The target was the CRISPR-associated endoribonuclease Cas2.

Target sequence: MYVIVCYDIEVERVAKALKICRKYLNWVQNSVFEGQITRGNLERLKHELSKIVKDSDSIRFYIFQSEDVFELEILGQDKCMNDLII

Starting minibinder sequence: SLKAHLRDLLIVFIQEAVFDGDGKLKDVAQKYRQVVRDNKDDIGGALDDVLDEIEQKLRKAKKENKGDKDKRKIVDNMFANVRRLRKKLAAAQ

A model of the two together, with the target as the first chain:
């Protein structure tokens, strides 16, 4: 699957987020990564990021299965946001 | 390819939202979906139009931020991305 990750993470934690994302995806610009990833590696990426993310942070995952439609998943930011809004 | 254009379109909207700041990332999914729906037969043309809009925004930001070295660097990097994507679109004809 293809994924784009965009994060807004506080400065004291942003270096860790960059190191984590760089293991799985290609850097596009500050706070933005993209690439092909397996479901297993996407779950590992989410798990590692969840260990450092706090309520003041936001991480958005734009997940393309194989089509022109993506699923949106969010870590850290308000859990009231629905992952299936497309 | 169509898939590559769709990915580039979403990346460009994310880059613009990061540049604009102030919660604009929340609007990206809706903006992307509307543009794709309205231009489903010509995603490459839609991407080209979005790049034109972003380029005009960048020209204005460059003028307004002459004294801001950090902002100018961000603007110049986004110009480089616009130029790269235009070359990619031209090569796909």
């Amino acid at each position: 699957m293809y994924v784009i990750v965009c994060y807004d993470i506080e400065v004291e934690r942003v270096a860790k987020a960059l190191k984590i994302c760089r293991k799985y995806l290609n850097w596009v610009q500050n706070s933005v990564f993209e690439g092909q990833i397996t479901r297993g590696n996407l779950e590992r990426l989410k798990h590692e990021l969840s260990k450092i993310v706090k309520d003041s942070d936001s991480i958005r995952f734009y997940i393309f299965q194989s089509e022109d439609v993506f699923e949106l998943e969010i870590l850290g930011q308000d859990k009231c946001m629905n992952d299936l809004i497309i | 390819s169509l898939k590559a254009h769709l990915r580039d379109l979403l990346i460009v909207f994310i880059q613009e939202a990061v540049f604009d700041g102030d919660g604009k990332l929340k609007d990206v999914a809706q903006k992307y979906r509307q543009v794709v729906r309205d231009n489903k037969d010509d995603i490459g043309g839609a991407l080209d139009d979005v790049l034109d809009e972003i380029e005009q925004k960048l020209r204005k930001a460059k003028k307004e931020n002459k004294g801001d070295k950090d902002k100018r660097k961000i603007v110049d990097n986004m110009f480089a991305n616009v130029r790269r994507l235009r070359k990619k679109l031209a090569a796909a004809q």

All structures and changes in binding described here were predicted by computation, and none was measured.

## Candidate 1

The first mutation was V to F at position 28, in the binder's second helix, where valine grazed target Y62. Predicted affinity was far lower than for the starting design, which remained the parent sequence. No reliable complex was obtained, although the aromatic ring may have been too bulky for this site.

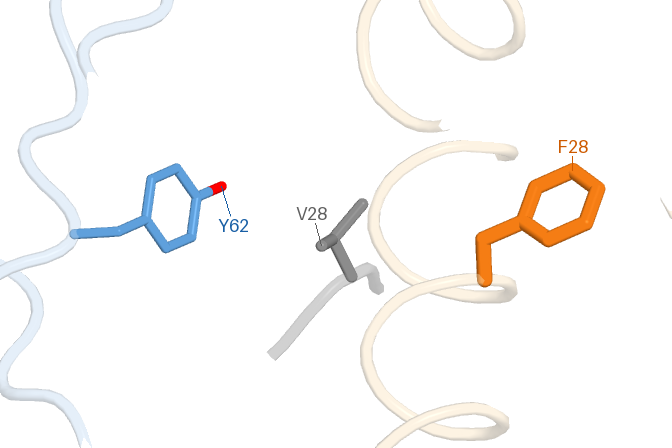
V to F at position 28 near target Y62, overlaid on the parent pose, with the old side chain gray, the new one orange and target residues blue. Here and below, any dashes link polar atoms that lie close in one sampled model; a bond that most other predictions lack is treated as absent in the text.

## Candidate 2

This candidate combined I to L at position 11 with Q to D at position 56. Binder I11, in the first helix, rested against target I4, while Q56, in the third, had no lasting target contact. The pair was computed to be strongly unfavorable, and its binding mode was unresolved. Either leucine's different branching or aspartate's poor helix propensity could have been responsible.

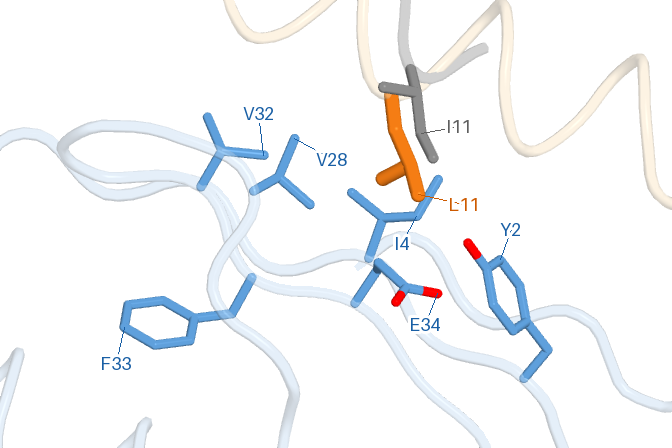
I to L at position 11, overlaid on the parent pose near target I4, V28 and E34.

## Candidate 3

Q to D at position 56 was next paired with M to I at position 78, in the fourth helix. Neither original residue consistently touched the target. The candidate greatly underperformed the parent sequence in silico and had no dependable placement. Contacts did not explain the loss.

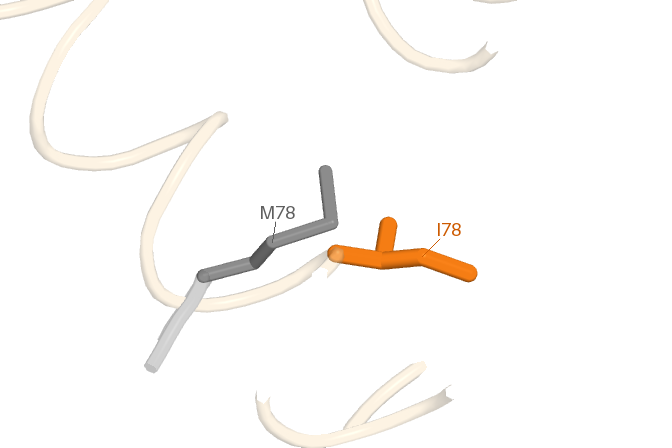
M to I at position 78, overlaid on the parent pose, with no target residue close enough to draw.

## Candidate 4

K to L at position 3 replaced a first-helix lysine that brushed target S66. The modelled interaction became much weaker, with no well-defined complex. This peripheral site may have suited a charged, water-compatible side chain better than a hydrophobic one.

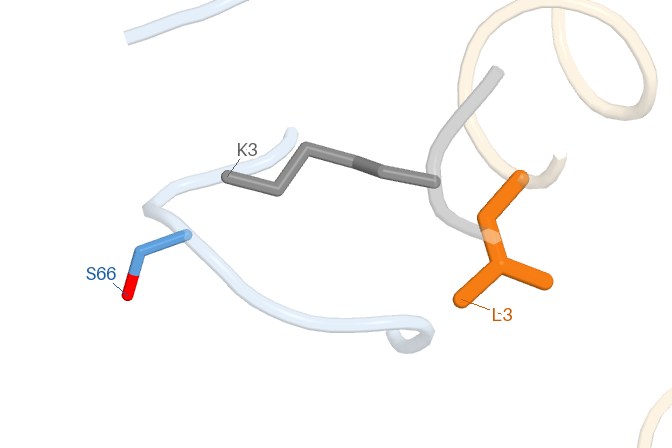
K to L at position 3, overlaid on the parent pose near target S66.

## Candidate 5

In the first helix, R to I at position 7 removed an arginine lying against target Y2. The candidate was expected to be a much weaker binder, and its contacts could not be assigned. A short, branched isoleucine probably could not reproduce arginine's reach toward the tyrosine ring.

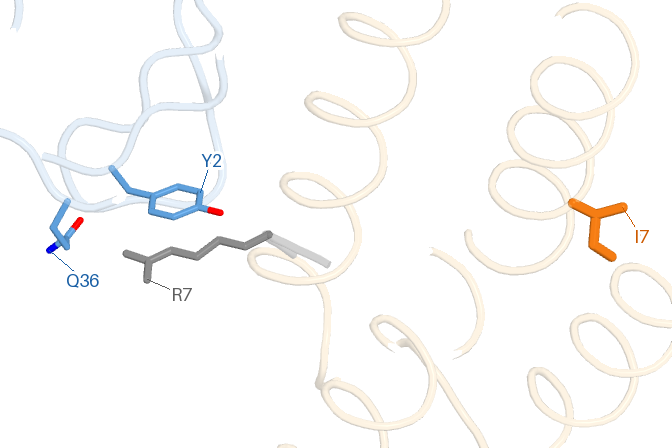
R to I at position 7, overlaid on the parent pose near target Y2 and Q36.

## Candidate 6

I to R at position 14 altered a first-helix residue nestled among target I4, C6, V32 and Y62. Predicted affinity fell sharply, and no credible bound arrangement emerged. These strand residues formed a largely nonpolar patch, where burying a charge would likely be costly.

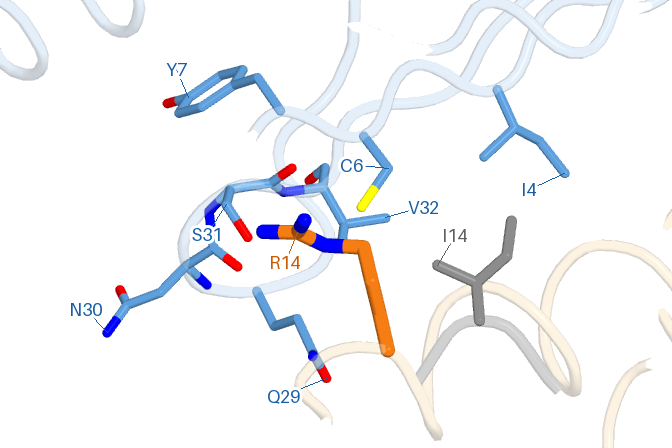
I to R at position 14, overlaid on the parent pose near target I4, C6 and V32.

## Candidate 7

R to D at position 7 again replaced the arginine beside target Y2. The mutation was computed to be highly unfavorable and left the complex uncertain. Aspartate, like isoleucine, lacked both the length and the positive charge of arginine, so either property might have mattered.

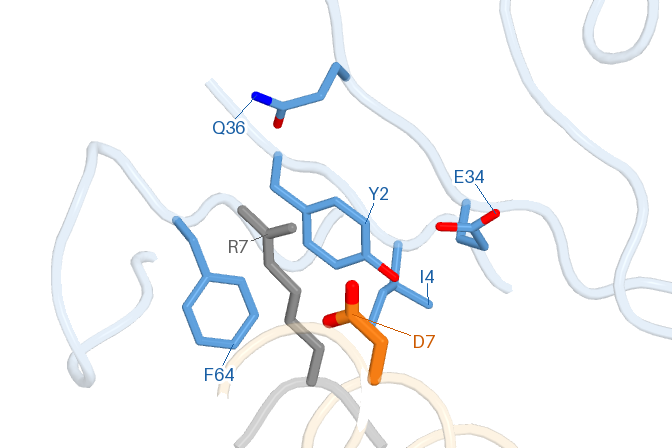
R to D at position 7, overlaid on the parent pose near target Y2, E34 and F64.

## Candidate 8

R to K at position 33 changed a second-helix residue in marginal contact with target I86. The candidate underperformed by a wide margin in silico and could not be positioned reliably. Because lysine preserved the charge, arginine's reach or hydrogen-bonding geometry may have been important.

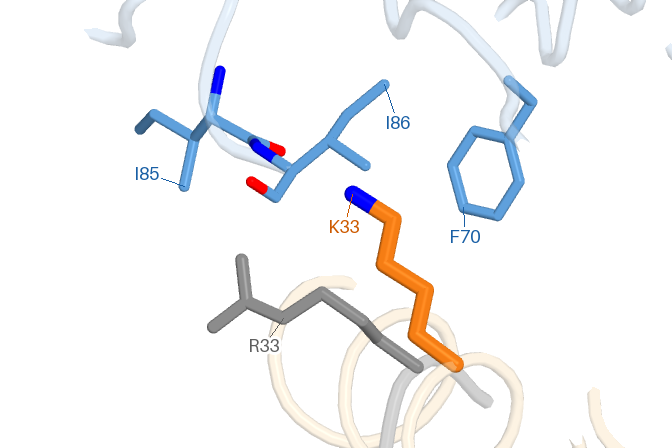
R to K at position 33, overlaid on the parent pose near target F70, I85 and I86.

## Candidate 9

I to W at position 14 exchanged the isoleucine seated on target I4, C6, V32 and Y62. The modelled interaction was far weaker, with no settled geometry. Tryptophan is hydrophobic but, like arginine, much larger than isoleucine, which suggested that space on this patch was limited.

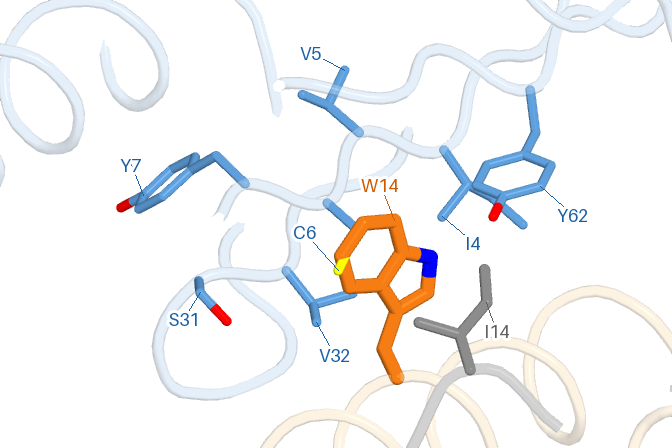
I to W at position 14, overlaid on the parent pose near target I4, C6, V32 and Y62.

## Candidate 10

I to L at position 11 was combined with M to I at position 78. Of the original residues, only binder I11 steadily met the target, at I4. Predicted affinity was much lower, and the parent sequence was kept. No trustworthy complex was available, and this comparison alone could not separate the mutations.

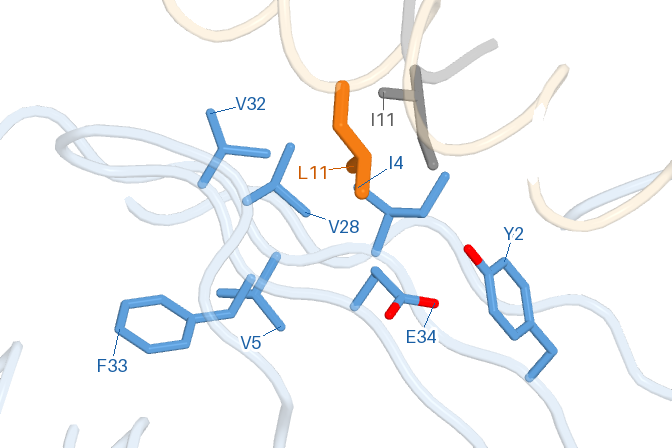
I to L at position 11, overlaid on the parent pose near target I4, V28 and V32.

## Candidate 11

M to I at position 78 was then made alone, replacing a methionine without persistent target contact. The candidate was expected to be a much stronger binder and became the parent sequence.

I78 made no persistent contact either, but elsewhere binder S1 gained a hydrogen bond to target E67, binder K3 met target D68, and binder R7 reached target F64. The effect was presumably indirect, perhaps through altered packing of the helices. Candidates 3 and 10 had also carried I78, so their additional mutations, at positions 56 and 11 respectively, were each enough to overturn its predicted benefit.

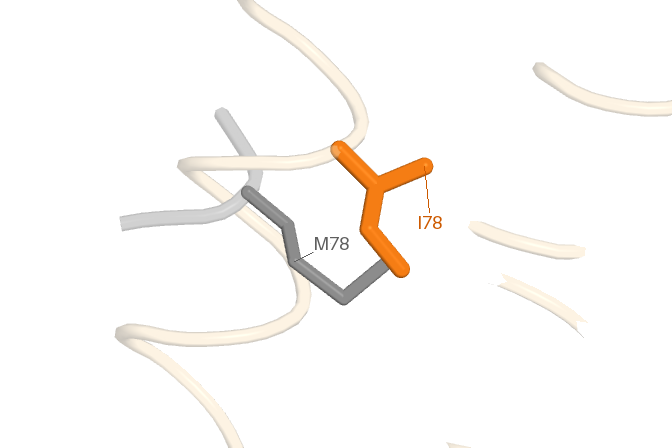
M to I at position 78, with no target residue near enough to be shown.

## Candidate 12

R to E at position 7 replaced an arginine that now lay against target Y2 and F64 and hydrogen-bonded to the backbone of target S66 and E67. The mutation was computed to be very unfavorable relative to the new parent sequence, and no clear interface formed. Glutamate could not donate those hydrogen bonds and may have been repelled by nearby acidic residues.

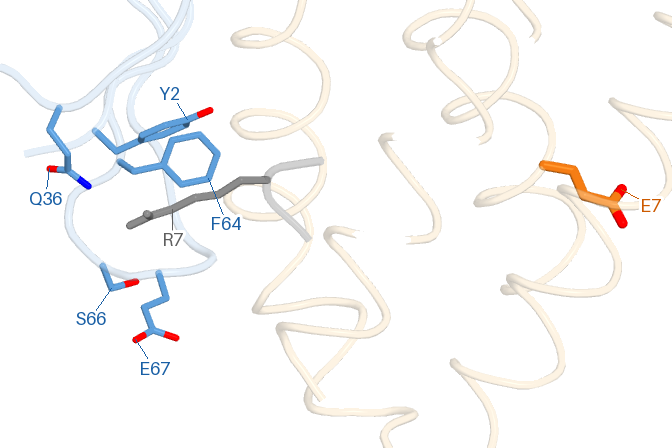
R to E at position 7, overlaid on the parent pose near target Y2, F64, S66 and E67.

## Candidate 13

F to Q at position 19 affected a first-helix residue with no stable target partner. Predicted affinity dropped steeply, and the binding mode was undetermined. The contacts offered no explanation, though phenylalanine may have supported the binder's own fold.

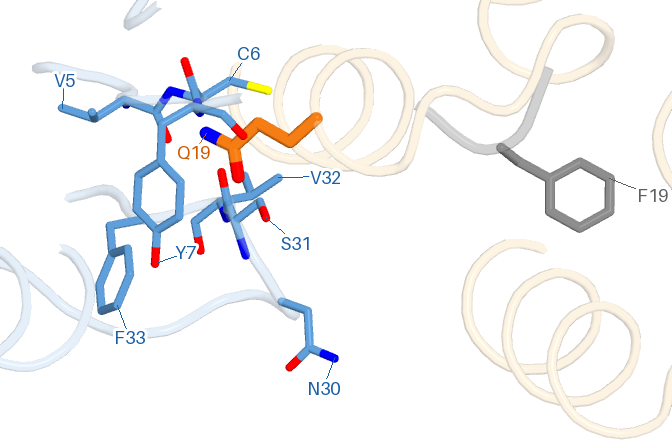
F to Q at position 19, overlaid on the parent pose near target C6, N30 and V32.

## Candidate 14

This candidate carried R to M at position 7 and R to M at position 33. Binder R7 engaged target Y2, F64, S66 and E67. Binder R33 now leaned on target F70, hydrogen-bonded to its backbone and formed a salt bridge with target D83.

The modelled interaction weakened greatly, leaving no interpretable complex. Methionine retained a long side chain but none of arginine's polar bonding, a plausible cause that could not be assigned to either site alone.

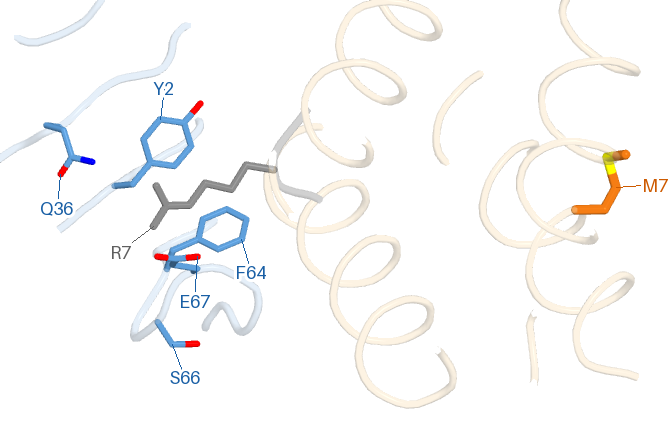
R to M at position 7, overlaid on the parent pose near target Y2, F64 and E67.

## Candidate 15

R to E at position 37 reversed the charge of a second-helix residue lacking sustained target contact. The candidate was expected to be a far weaker binder, and its placement was uncertain. Direct contacts did not account for this, but longer-range electrostatics might have contributed.

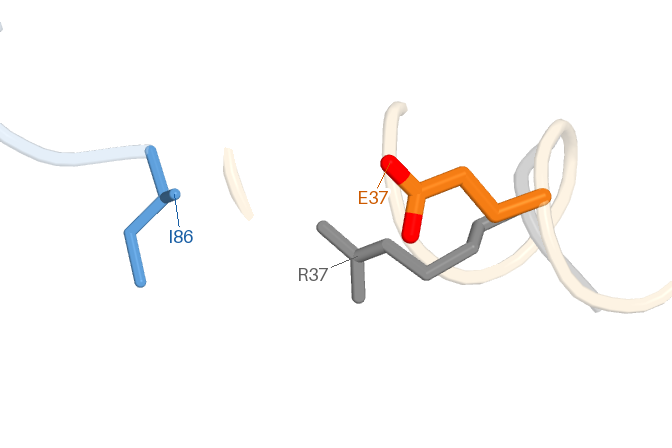
R to E at position 37, overlaid on the parent pose near target I86.

## Candidate 16

I to L at position 11 was joined by V to I at position 12. Binder I11 touched target I4 and E34, whereas its neighbor V12 had no regular target contact. The candidate outperformed the parent sequence in silico, and both mutations were carried forward.

L11 kept the contact with target I4 and exchanged E34 for the nonpolar target V28, which binder Q15 also reached. Binder K3 lost target D68, and binder R7 lost its bonds to the backbone of target S66 and E67. This sequence differed from candidate 10 only at position 12, suggesting that I12 allowed leucine to be accommodated, perhaps by adjusting how the helix sat.

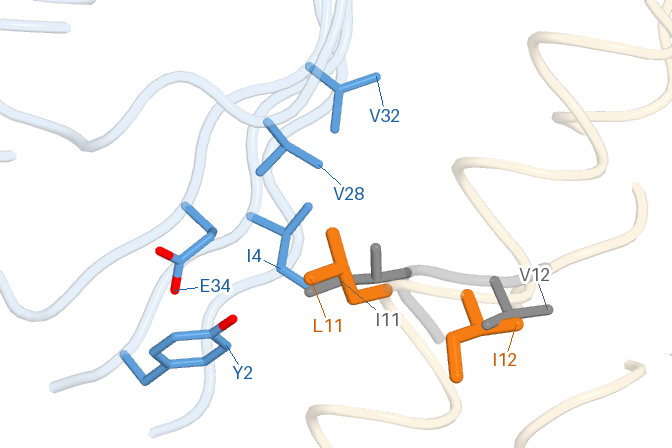
I to L at position 11 and V to I at position 12, with target I4, V28 and E34.

## Candidate 17

A to K at position 4 was paired with K to W at position 26. Binder A4, in the first helix, lightly touched target E67, and K26, in the second, skimmed target R60. Predicted affinity was far lower than for the parent sequence, with no convincing complex. Tryptophan may have crowded the interface edge, but neither mutation was tested alone.

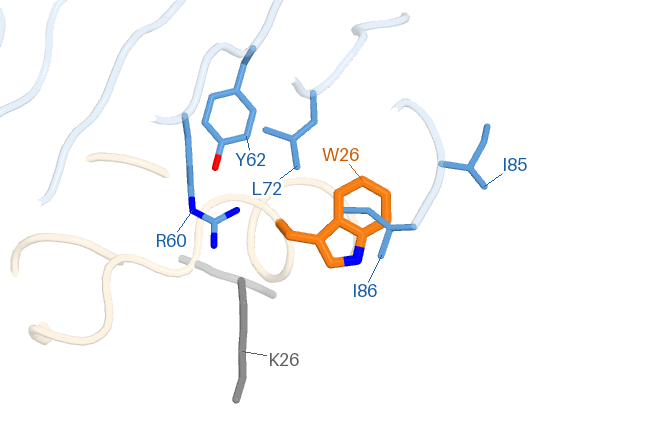
K to W at position 26, overlaid on the parent pose near target R60, Y62 and L72.

## What the predictions favored

Candidate 16 ranked best overall and was expected to be a much stronger binder than the starting design. It carried I to L at position 11, V to I at position 12 and M to I at position 78.

Final sequence: SLKAHLRDLLLIFIQEAVFDGDGKLKDVAQKYRQVVRDNKDDIGGALDDVLDEIEQKLRKAKKENKGDKDKRKIVDNIFANVRRLRKKLAAAQ

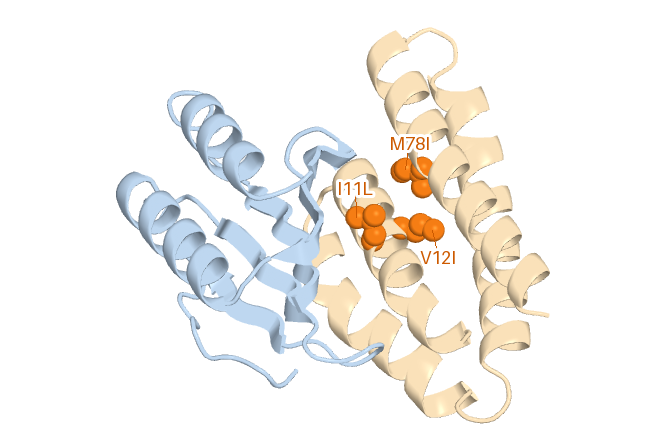
The final complex, with the target pale blue, the binder pale orange and side chains that differ from the start as orange spheres.

The predictions favored a first helix presenting medium-sized aliphatic side chains to the target's strands. Binder L10 covered target I4, Y62, F64 and F70, binder L11 met target I4 and V28, and binder I14 sat on target I4, C6, V32 and Y62. From the second helix, L25 reached target C6 and R60, while binder A29, Y32 and R33 gathered around the target's loop residue F70.

Around this core, arginine was preferred at binder position 7, against target Y2 and F64, and at position 33, bonded to the backbone of target F70. Binder S1 and Q15 hydrogen-bonded to target E67 and Q29, and binder Y32 and N77 to the backbone of target D68 and V28, respectively. Away from direct contact, isoleucine was favored at position 78, and L11 was favorable only alongside I12.

The predictions argued against bulky or charged residues at binder position 14, phenylalanine at 28, leucine at 3 and every tested replacement of R7 or R33. They also disfavored glutamine at 19, glutamate at 37 and aspartate at 56, so a position without steady target contact was not necessarily free to vary.